# A minibinder on the loops and strands of an acetoacetate decarboxylase family protein

The surface this binder covers is made of loops and neighbouring strands, with hydrophobic side chains lying among charged and polar groups. It belongs to an acetoacetate decarboxylase family protein from Synergistaceae. The binder is a helical protein of 76 residues. Every structure and outcome described here is computed, and none is measured.

Target sequence: MFHGRSFTMPDAAPLYSGVPINYKGFRKLSVLCKANPDGIRKTLPPVFTPIGDIIEIFLMNVVEVDGLDPYMEGGIVIPCKYEDTVGAHVVYEYVTDDDSMAAGREIWGYPKKLAEMTFEESGNSVHSTLTRRGVQLISIDFEKDNSVADYLRPTMQPRLQLKRFVRADGTGFDMDQIITNTLTGSTVREQHLGNAKVTINGSKQDPLEWFEPLGIVGSEFIVADFVLGYGKVLKEKY

Starting binder: GRRRRLSPEELERLAAQASAAGLELMSEDGISDAAKSVVVTLFSLANSTGDPSRARRLYEAARLLVEELRREAERS

Predicted structure:
């Protein structure tokens, strides 16, 4: 019951307008890579069990959206499960704008941090970069080629996230929940198979190099829609 | 009834479970590229249909094939 409210902000100082958030014609590079199992285990919260050794690396241009300002996004997604719930955990996530970061963290526990991004399309080529604190963490060069073999695409849903808020006095958490969230209203406007080159770098706060991508399983560029709605609390950890 | 038609949530759960099994298979040595390609095709058909009943049947077929291929790989 948060329609017309400022959520976590004072009423006169709103930051984001609400949920549902409608993504219209977003442009996304998605690369599935085989990754180092030790890197997967080190980055995935212990409560989640990894499924296989494949990760998604994605970079995305949100050109039109209701409820937020347009922005760009990227990250790494690990297929996993919590008890009997199979899904995927967004383990690293970066956005270019503060409203997306705040909403993602405050509503669903998405681990969003700010980054700078470029996303350029020219003919059959798509090039995108993601840089944080002077380190280019992810770079994808993609060339459309529909003659390449198709590959298995996990749904990567529901998302399994941890929503944590620390107590103001530092003695623990006021909130420590496991959240599930599933995107709805999904339609694919364009889908292009192709060849990708992916460069990953790391830093102390963003040790993406721990994944040591060992090979590309498949890659694609898509233009699509979806609706980001409220999730569900799967587990309370009071 | 509910057993003859999956709710959207039940179809989503089936899709996620089938996809998880398929991902594990794609990571296994000892499964031919041809066999993996058949699995990919079944998932592609299931993902692209707008008919929930057809999607359910295709996901089940994919899951059964993945289970059989994994059993064969474990015997070697």
């Amino acid at each position: 019951m948060f329609h017309g409210r400022s959520f976590t902000m004072p009423d006169a100082a709103p930051l984001y307008s609400g949920v549902p958030i409608n993504y219209k014609g977003f442009r996304k590079l998605s690369v599935l890579c085989k990754a180092n199992p030790d890197g997967i285990r080190k980055t995935l919260p212990p409560v989640f069990t990894p499924i296989g050794d494949i990760i998604e690396i994605f970079l995305m241009n949100v050109v039109e959206v209701d409820g937020l300002d347009p922005y760009m996004e990227g990250g790494i997604v690990i297929p996993c499960k919590y008890e009997d719930t199979v899904g995927a955990h967004v383990v690293y996530e970066y956005v270019t704008d503060d409203d997306s970061m705040a909403a993602g963290r405050e509503i669903w526990g998405y681990p969003k941090k700010l980054a700078e991004m470029t996303f350029e399309e020219s003919g059959n080529s798509v090039h995108s970069t993601l840089t944080r604190r002077g380190v280019q963490l992810i770079s994808i060069d993609f060339e459309k080629d529909n003659s390449v073999a198709d590959y298995l695409r996990p749904t990567m849903q529901p998302r399994l996230q941890l929503k944590r808020f620390v107590r103001a006095d530092g003695t623990g958490f006021d909130m420590d929940q496991i959240i599930t969230n599933t995107l709805t209203g999904s339609t694919v406007r364009e889908q292009h198979l192709g060849n990708a080159k992916v460069t990953i770098n790391g830093s102390k706060q963003d040790p993406l190099e721990w994944f040591e991508p060992l090979g590309i399983v498949g890659s694609e560029f898509i233009v699509a829609d979806f609706v980001l709605g409220y999730g569900k609390v799967l587990k309370e950890k009071y | 009834g509910r057993r003859r038609r999956l709710s959207p949530e039940e179809l989503e759960r089936l899709a996620a479970q089938a996809s998880a099994a398929g991902l594990e298979l794609m990571s296994e040595d000892g499964i031919s590229d041809a066999a993996k390609s058949v699995v990919v095709t079944l998932f592609s058909l299931a993902n692209s249909t707008g008919d929930p009943s057809r999607a359910r049947r295709l996901y089940e077929a994919a899951r059964l094939l993945v289970e059989e291929l994994r059993r064969e790989a474990e015997r070697s």

At the outset, binder helix 1 runs from the target's Thr182 past Pro154 to Ile51 and Asp53, while helix 2 rests on target residues 150 to 152. Each mutant is built from and compared with the incumbent, the best design so far.

## Along helix 1

The first mutant combines Glu9 to Arg, Ala16 to Ser and Glu24 to Asp, and is predicted to bind more weakly. In the incumbent, binder Glu24 lies against target Ile51, Ala16 only grazes the target, and Glu9 has no lasting contact. Aspartate is a methylene shorter than glutamate and may cover Ile51 less well. The mutant cannot be placed reliably on the target, however, so its new contacts are unknown.

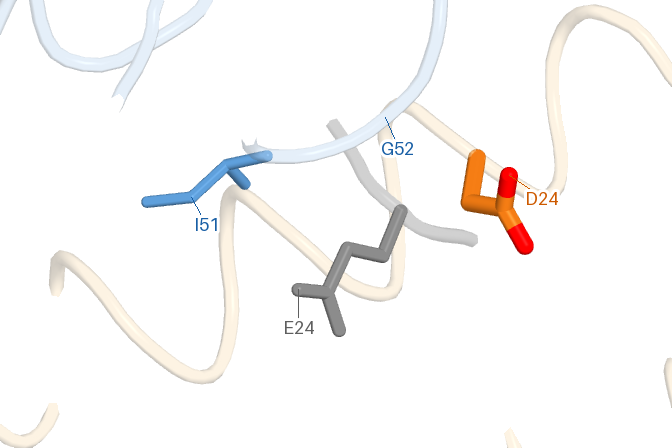
Glu24 to Asp near target Ile51 and Gly52, with the old side chain gray, the new one orange and target residues blue. These views use one predicted model apiece and draw its polar contacts as dashes; a bond that most other predictions lack is treated as absent in the text.

With Glu9 to Phe, Glu12 to Leu and Glu24 to Asp, predicted binding is reduced. Binder Glu12 rests on target Thr182 and hydrogen-bonds to it, a bond that a leucine side chain cannot make. No dependable binding geometry emerges, and the shortened residue 24 is again a possible contributor.

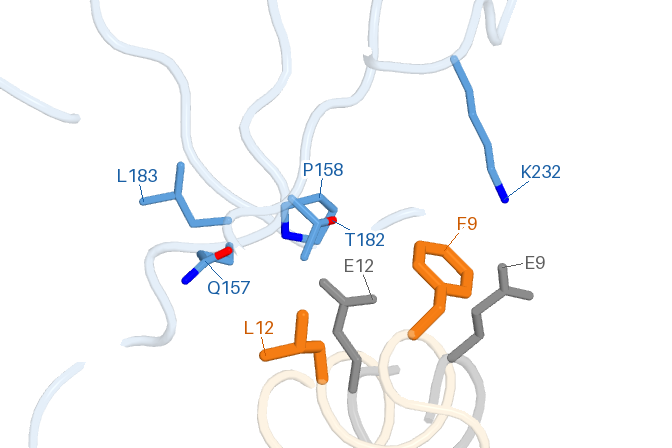
Glu12 to Leu and Glu9 to Phe, with target Gln157, Pro158, Thr182 and Lys232.

Glu12 to Lys, Leu23 to Gly and Ser44 to Asn together also reduce predicted binding. Binder Leu23 sits among target Pro79, Leu152 and Pro154, whereas Ser44 merely brushes target Asp150. Glycine removes the hydrophobic side chain and tends to loosen a helix, making it a plausible cause. The charge at position 12 is reversed too, and the uncertain model cannot separate these effects.

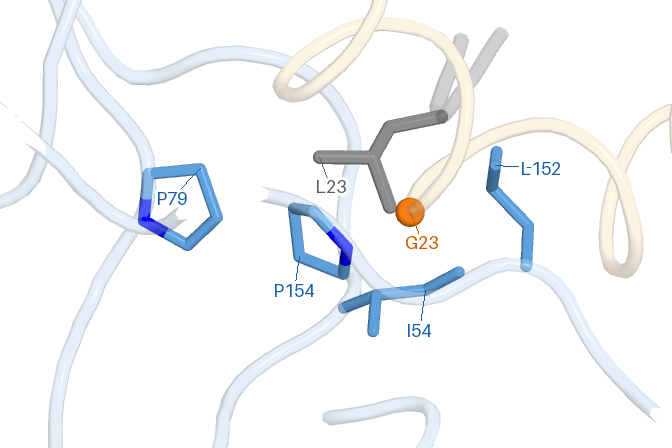
Leu23 to Gly, overlaid on the incumbent's pose, with target Ile54, Pro79, Leu152 and Pro154.

## Around the target's Leu152 and Pro154

A mutant carrying Val40 to Met and Ser44 to Glu, both in helix 2, is predicted to bind more weakly. Binder Val40 lies on target Asp150, Tyr151 and Leu152. Methionine is longer and more flexible and may fit there less well, while Glu44 could be repelled by Asp150. Both explanations are inferences, since the mutant's placement is unresolved.

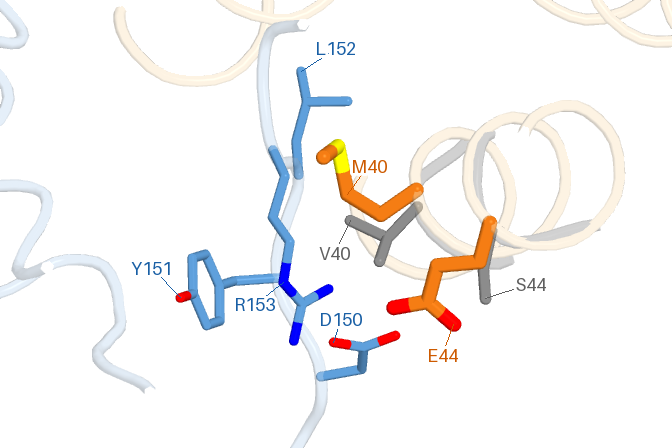
Val40 to Met and Ser44 to Glu, overlaid on the incumbent's pose, with target Asp150, Tyr151, Leu152 and Arg153.

Predicted binding is reduced by the combination of Ala15 to Leu, Ala20 to Ile and Met26 to Gln. Binder Ala15 is only just within reach of target Thr155, Ala20 meets target Ile51, and Met26 meets target Leu152. Isoleucine may crowd a space that suits alanine, and glutamine brings a polar amide to a hydrophobic contact. No trustworthy model of the complex is available to confirm either idea.

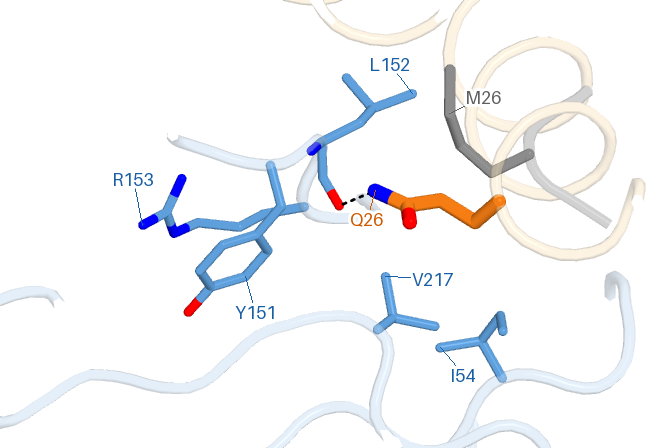
Met26 to Gln, with target Ile54, Tyr151, Leu152 and Val217.

For Ala15 to Lys, Phe43 to Arg and Gly50 to Ser, predicted binding is again reduced, with no clear bound position. The ring of binder Phe43 covers part of target Leu152, and a charged arginine is probably a poor replacement there. Binder Gly50 lies in a loop and has no regular partner on the target, though changing it could affect the fold.

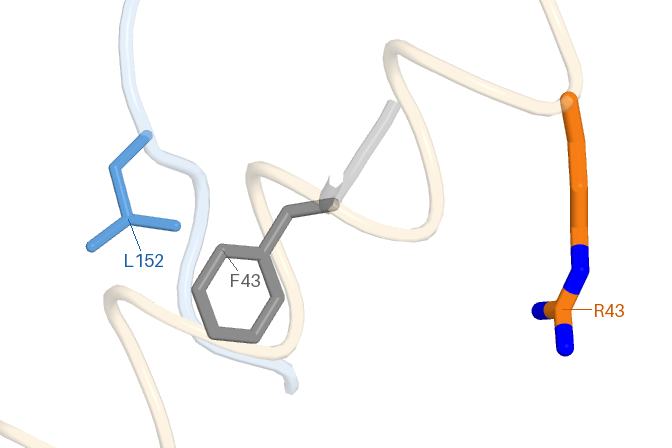
Phe43 to Arg, overlaid on the incumbent's pose, with target Leu152.

Ser19 to Trp, Ala20 to Met and Ser44 to Ala give a mutant that is predicted to bind more weakly. The small binder residues 19 and 20 lie directly against target Pro154 and Ile51, respectively. Enlarging both may push helix 1 off the surface, although the model is too uncertain to show this. The starting design remains the incumbent.

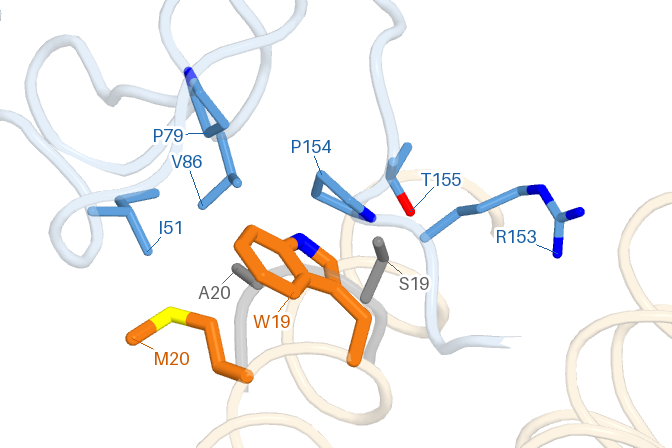
Ser19 to Trp and Ala20 to Met, with target Ile51, Pro79, Pro154 and Thr155.

## The margins of the interface

Glu9 to Tyr, on its own, leaves predicted binding essentially unchanged. Neither side chain keeps a contact with the target, so this position early in helix 1 seems to matter little. The incumbent retains Glu9.

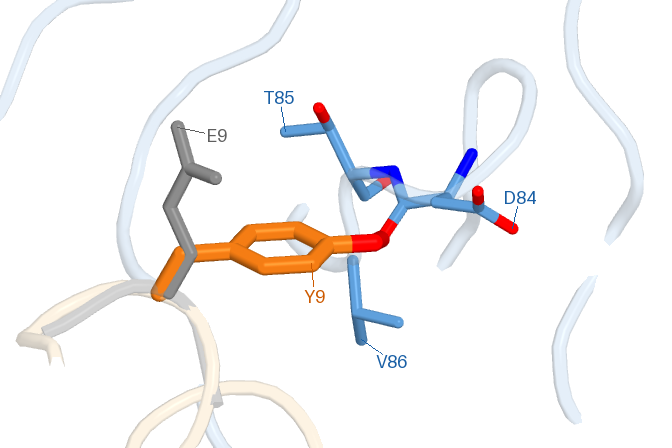
Glu9 to Tyr, with the earlier binder overlaid on the new pose, near target Asp84, Thr85 and Val86.

Ser44 to Asn, on its own, improves predicted binding. Where serine scarcely reaches target Asp150, the longer asparagine makes a hydrogen bond, its amide being a natural donor to a carboxylate. Helix 1 also gains contacts: binder Ser19 bonds to the backbone of target Thr155, and binder Leu23 reaches target Ile54.

This mutant becomes the incumbent. The same substitution appears in the earlier mutant with Lys12 and Gly23, which suggests that those companions mask its benefit.

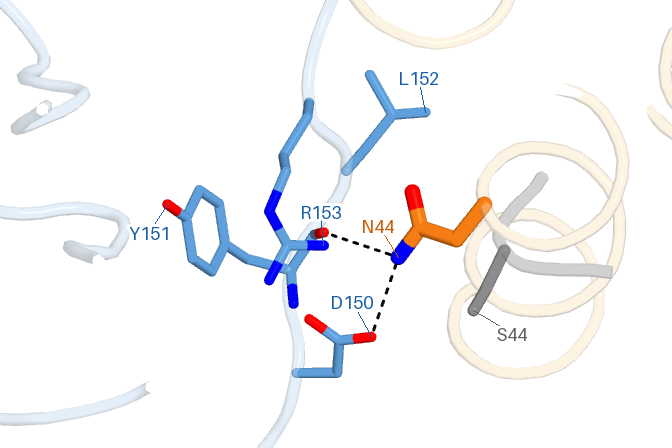
Ser44 to Asn, with target Asp150, Tyr151, Leu152 and Arg153.

## Helix 1 beside the target's Thr155 and Thr182

When Ala15 to Ser, Ser19 to Met and Ala73 to Arg are added, predicted binding is reduced and the binder's placement becomes doubtful. Methionine lacks the hydroxyl that binder Ser19 can offer to the backbone of target Thr155, and it needs more room. That is a likely cause, as binder Ala15 has little contact with the target and Ala73, in helix 3, has none that persists.

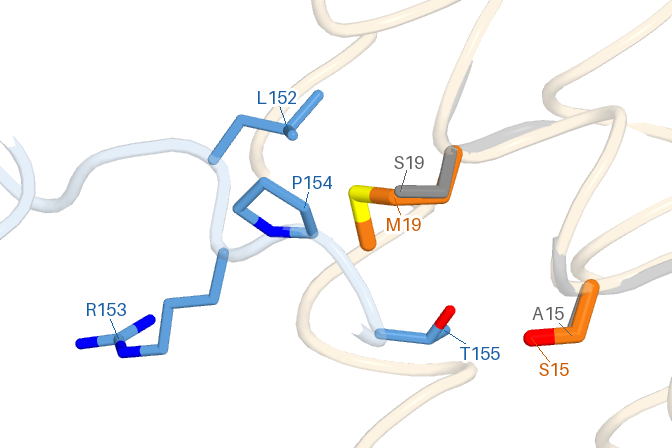
Ser19 to Met and Ala15 to Ser, overlaid on the incumbent's pose, with target Leu152, Arg153, Pro154 and Thr155.

The pair Glu12 to Lys and Ser76 to Arg is predicted to bind more weakly. Binder Glu12 now lies against target Pro158 as well as Thr182, to which it still hydrogen-bonds. Lysine cannot accept a hydrogen bond as glutamate does. Ser76, at the binder's C terminus, does not engage the target, and the mutant yields no reliable contacts.

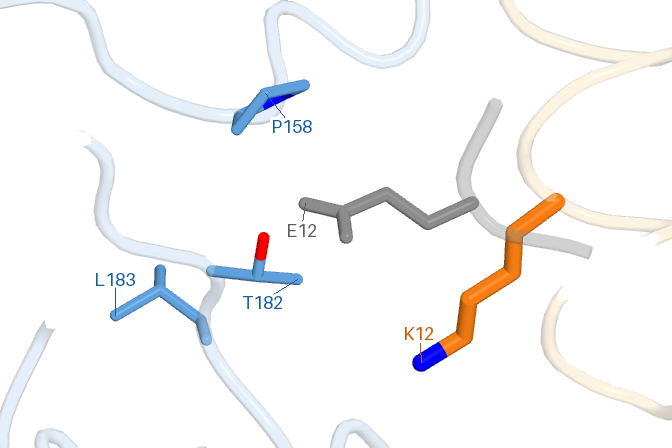
Glu12 to Lys, with target Pro158, Thr182 and Leu183.

Pairing Glu12 to Lys with Tyr59 to His likewise reduces predicted binding and leaves the complex poorly defined. Binder Tyr59, in helix 3, has no stable contact with the target. Two such results with different companions point toward the loss of Glu12, though neither isolates it.

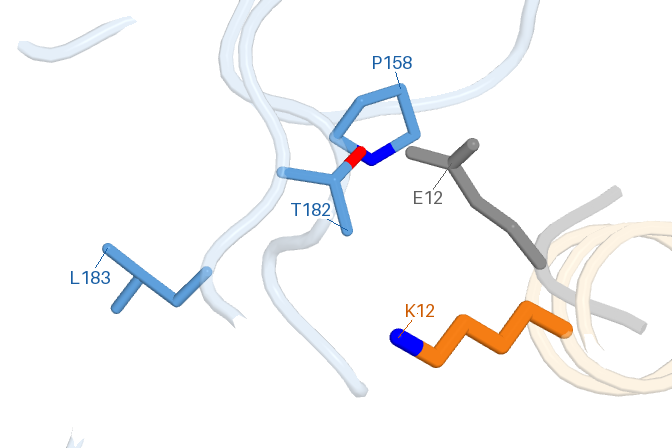
Glu12 to Lys in the mutant containing His59, with target Pro158, Thr182 and Leu183.

With Glu12 to Arg, Ala16 to Gly and Met26 to Arg, predicted binding is greatly reduced. All three binder positions touch the target in the incumbent: Glu12 at Pro158 and Thr182, Ala16 at Val86, and Met26 at Leu152. The mutant reverses a charge, removes a helix-favoring methyl group and puts a charge at a hydrophobic contact. These costs may add up, but no convincing bound structure emerges to apportion them.

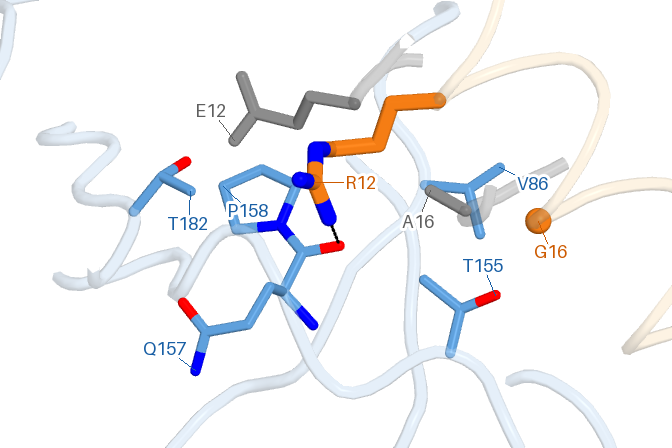
Glu12 to Arg and Ala16 to Gly, with target Val86, Thr155, Pro158 and Thr182.

## Helix 2 over the target's Tyr151 and Leu152

Ala15 to Glu with Val40 to Gln is predicted to bind much more weakly. Binder Val40 rests on target Tyr151 and Leu152, where a polar amide would probably shed water without finding a partner. Glu15 also adds a charge near target Thr155. The mutant's position is uncertain, and either substitution could contribute.

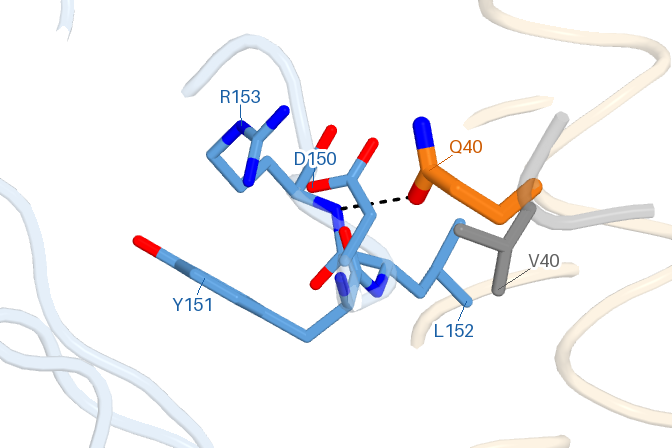
Val40 to Gln, with target Asp150, Tyr151, Leu152 and Arg153.

For Val40 to Ile with Val66 to Ala, predicted binding is greatly improved. Isoleucine keeps valine's branched, hydrophobic character and meets the same target residues, Tyr151 and Leu152. Binder position 66, in helix 3, has no sustained target contact before or after.

The gains appear elsewhere. Binder Ser19 settles against target Thr155, Ser27 hydrogen-bonds to the backbone of target Asp53, and Asp29 forms a salt bridge with target Lys34. The binder may be seated differently, but the local contacts do not explain which substitution is responsible. Both pass into the new incumbent.

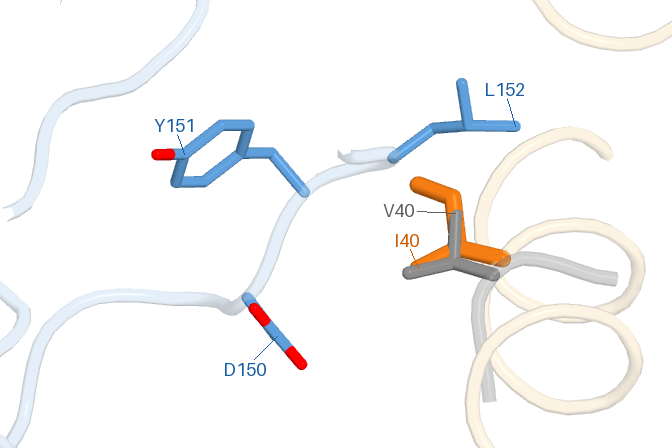
Val40 to Ile, with target Asp150, Tyr151 and Leu152.

A mutant with Met26 to Ile, Ile40 to Val and Phe43 to Tyr is predicted to bind more tightly. Binder Tyr43 keeps an aromatic ring on target Leu152 and adds a hydrogen bond to the backbone of target Arg153, as its hydroxyl allows. Binder residue 26 touches target Ile54 both before and after, and the restored Val40 still covers target Tyr151 and Leu152. Binder Glu24 also gains a hydrogen bond to the backbone of target Gly52.

The tyrosine offers an appealing explanation, but it is not tested alone. All three substitutions are kept, and Ile40 evidently is not essential to the predicted interface.

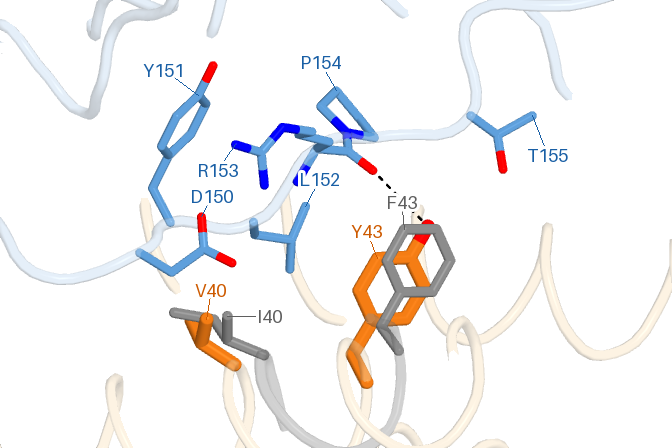
Ile40 to Val and Phe43 to Tyr, with target Tyr151, Leu152, Arg153 and Pro154.

## The interface as a whole

That mutant is the best design overall. It differs from the start by Met26 to Ile, Phe43 to Tyr, Ser44 to Asn and Val66 to Ala. It is predicted to bind much more tightly than the start, and its interface is modelled with confidence.

Final binder: GRRRRLSPEELERLAAQASAAGLELISEDGISDAAKSVVVTLYNLANSTGDPSRARRLYEAARLLAEELRREAERS

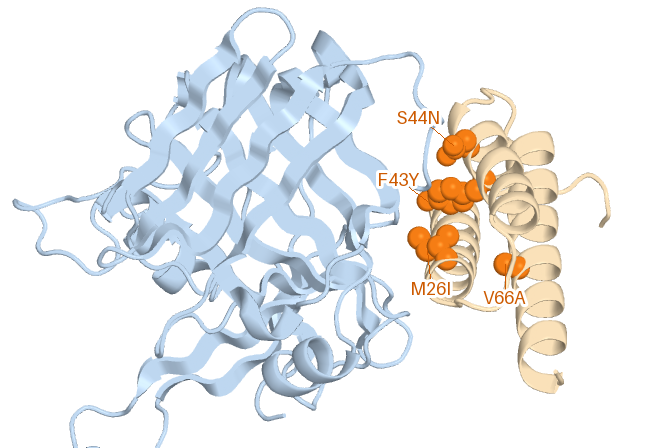
The final complex, with the target pale blue, the binder pale orange and side chains that differ from the start as orange spheres.

The predictions favor a hydrophobic center. Binder Leu23 lies among target Ile51, Ile54, Pro79, Leu152 and Pro154, with Ile26 beside it on Ile54. Binder position 40 suits valine or isoleucine over target Tyr151 and Leu152, and position 43 suits an aromatic ring on Leu152. Where helix 1 comes close, small residues are favored: Ala16 at target Val86, Ser19 at Pro154 and Thr155, and Ala20 at Ile51.

Around this center, the predictions favor well-placed polar groups. Binder Ser19, Glu24, Ser27 and Tyr43 hydrogen-bond to the target's backbone, and Asp29 pairs with target Lys34. Asn44, bonded to target Asp150, is the only substitution shown to improve predicted binding by itself. Binder Glu12 is prudent to keep, since every mutant replacing it fares worse, although it is not among the final design's contacts.

The models argue against bulk at binder positions 19 and 20, glycine at 16 or 23, a shorter side chain at 24, and glutamine or arginine at the hydrophobic contacts. Each of these cautions comes from mutants with several substitutions, so each remains an inference.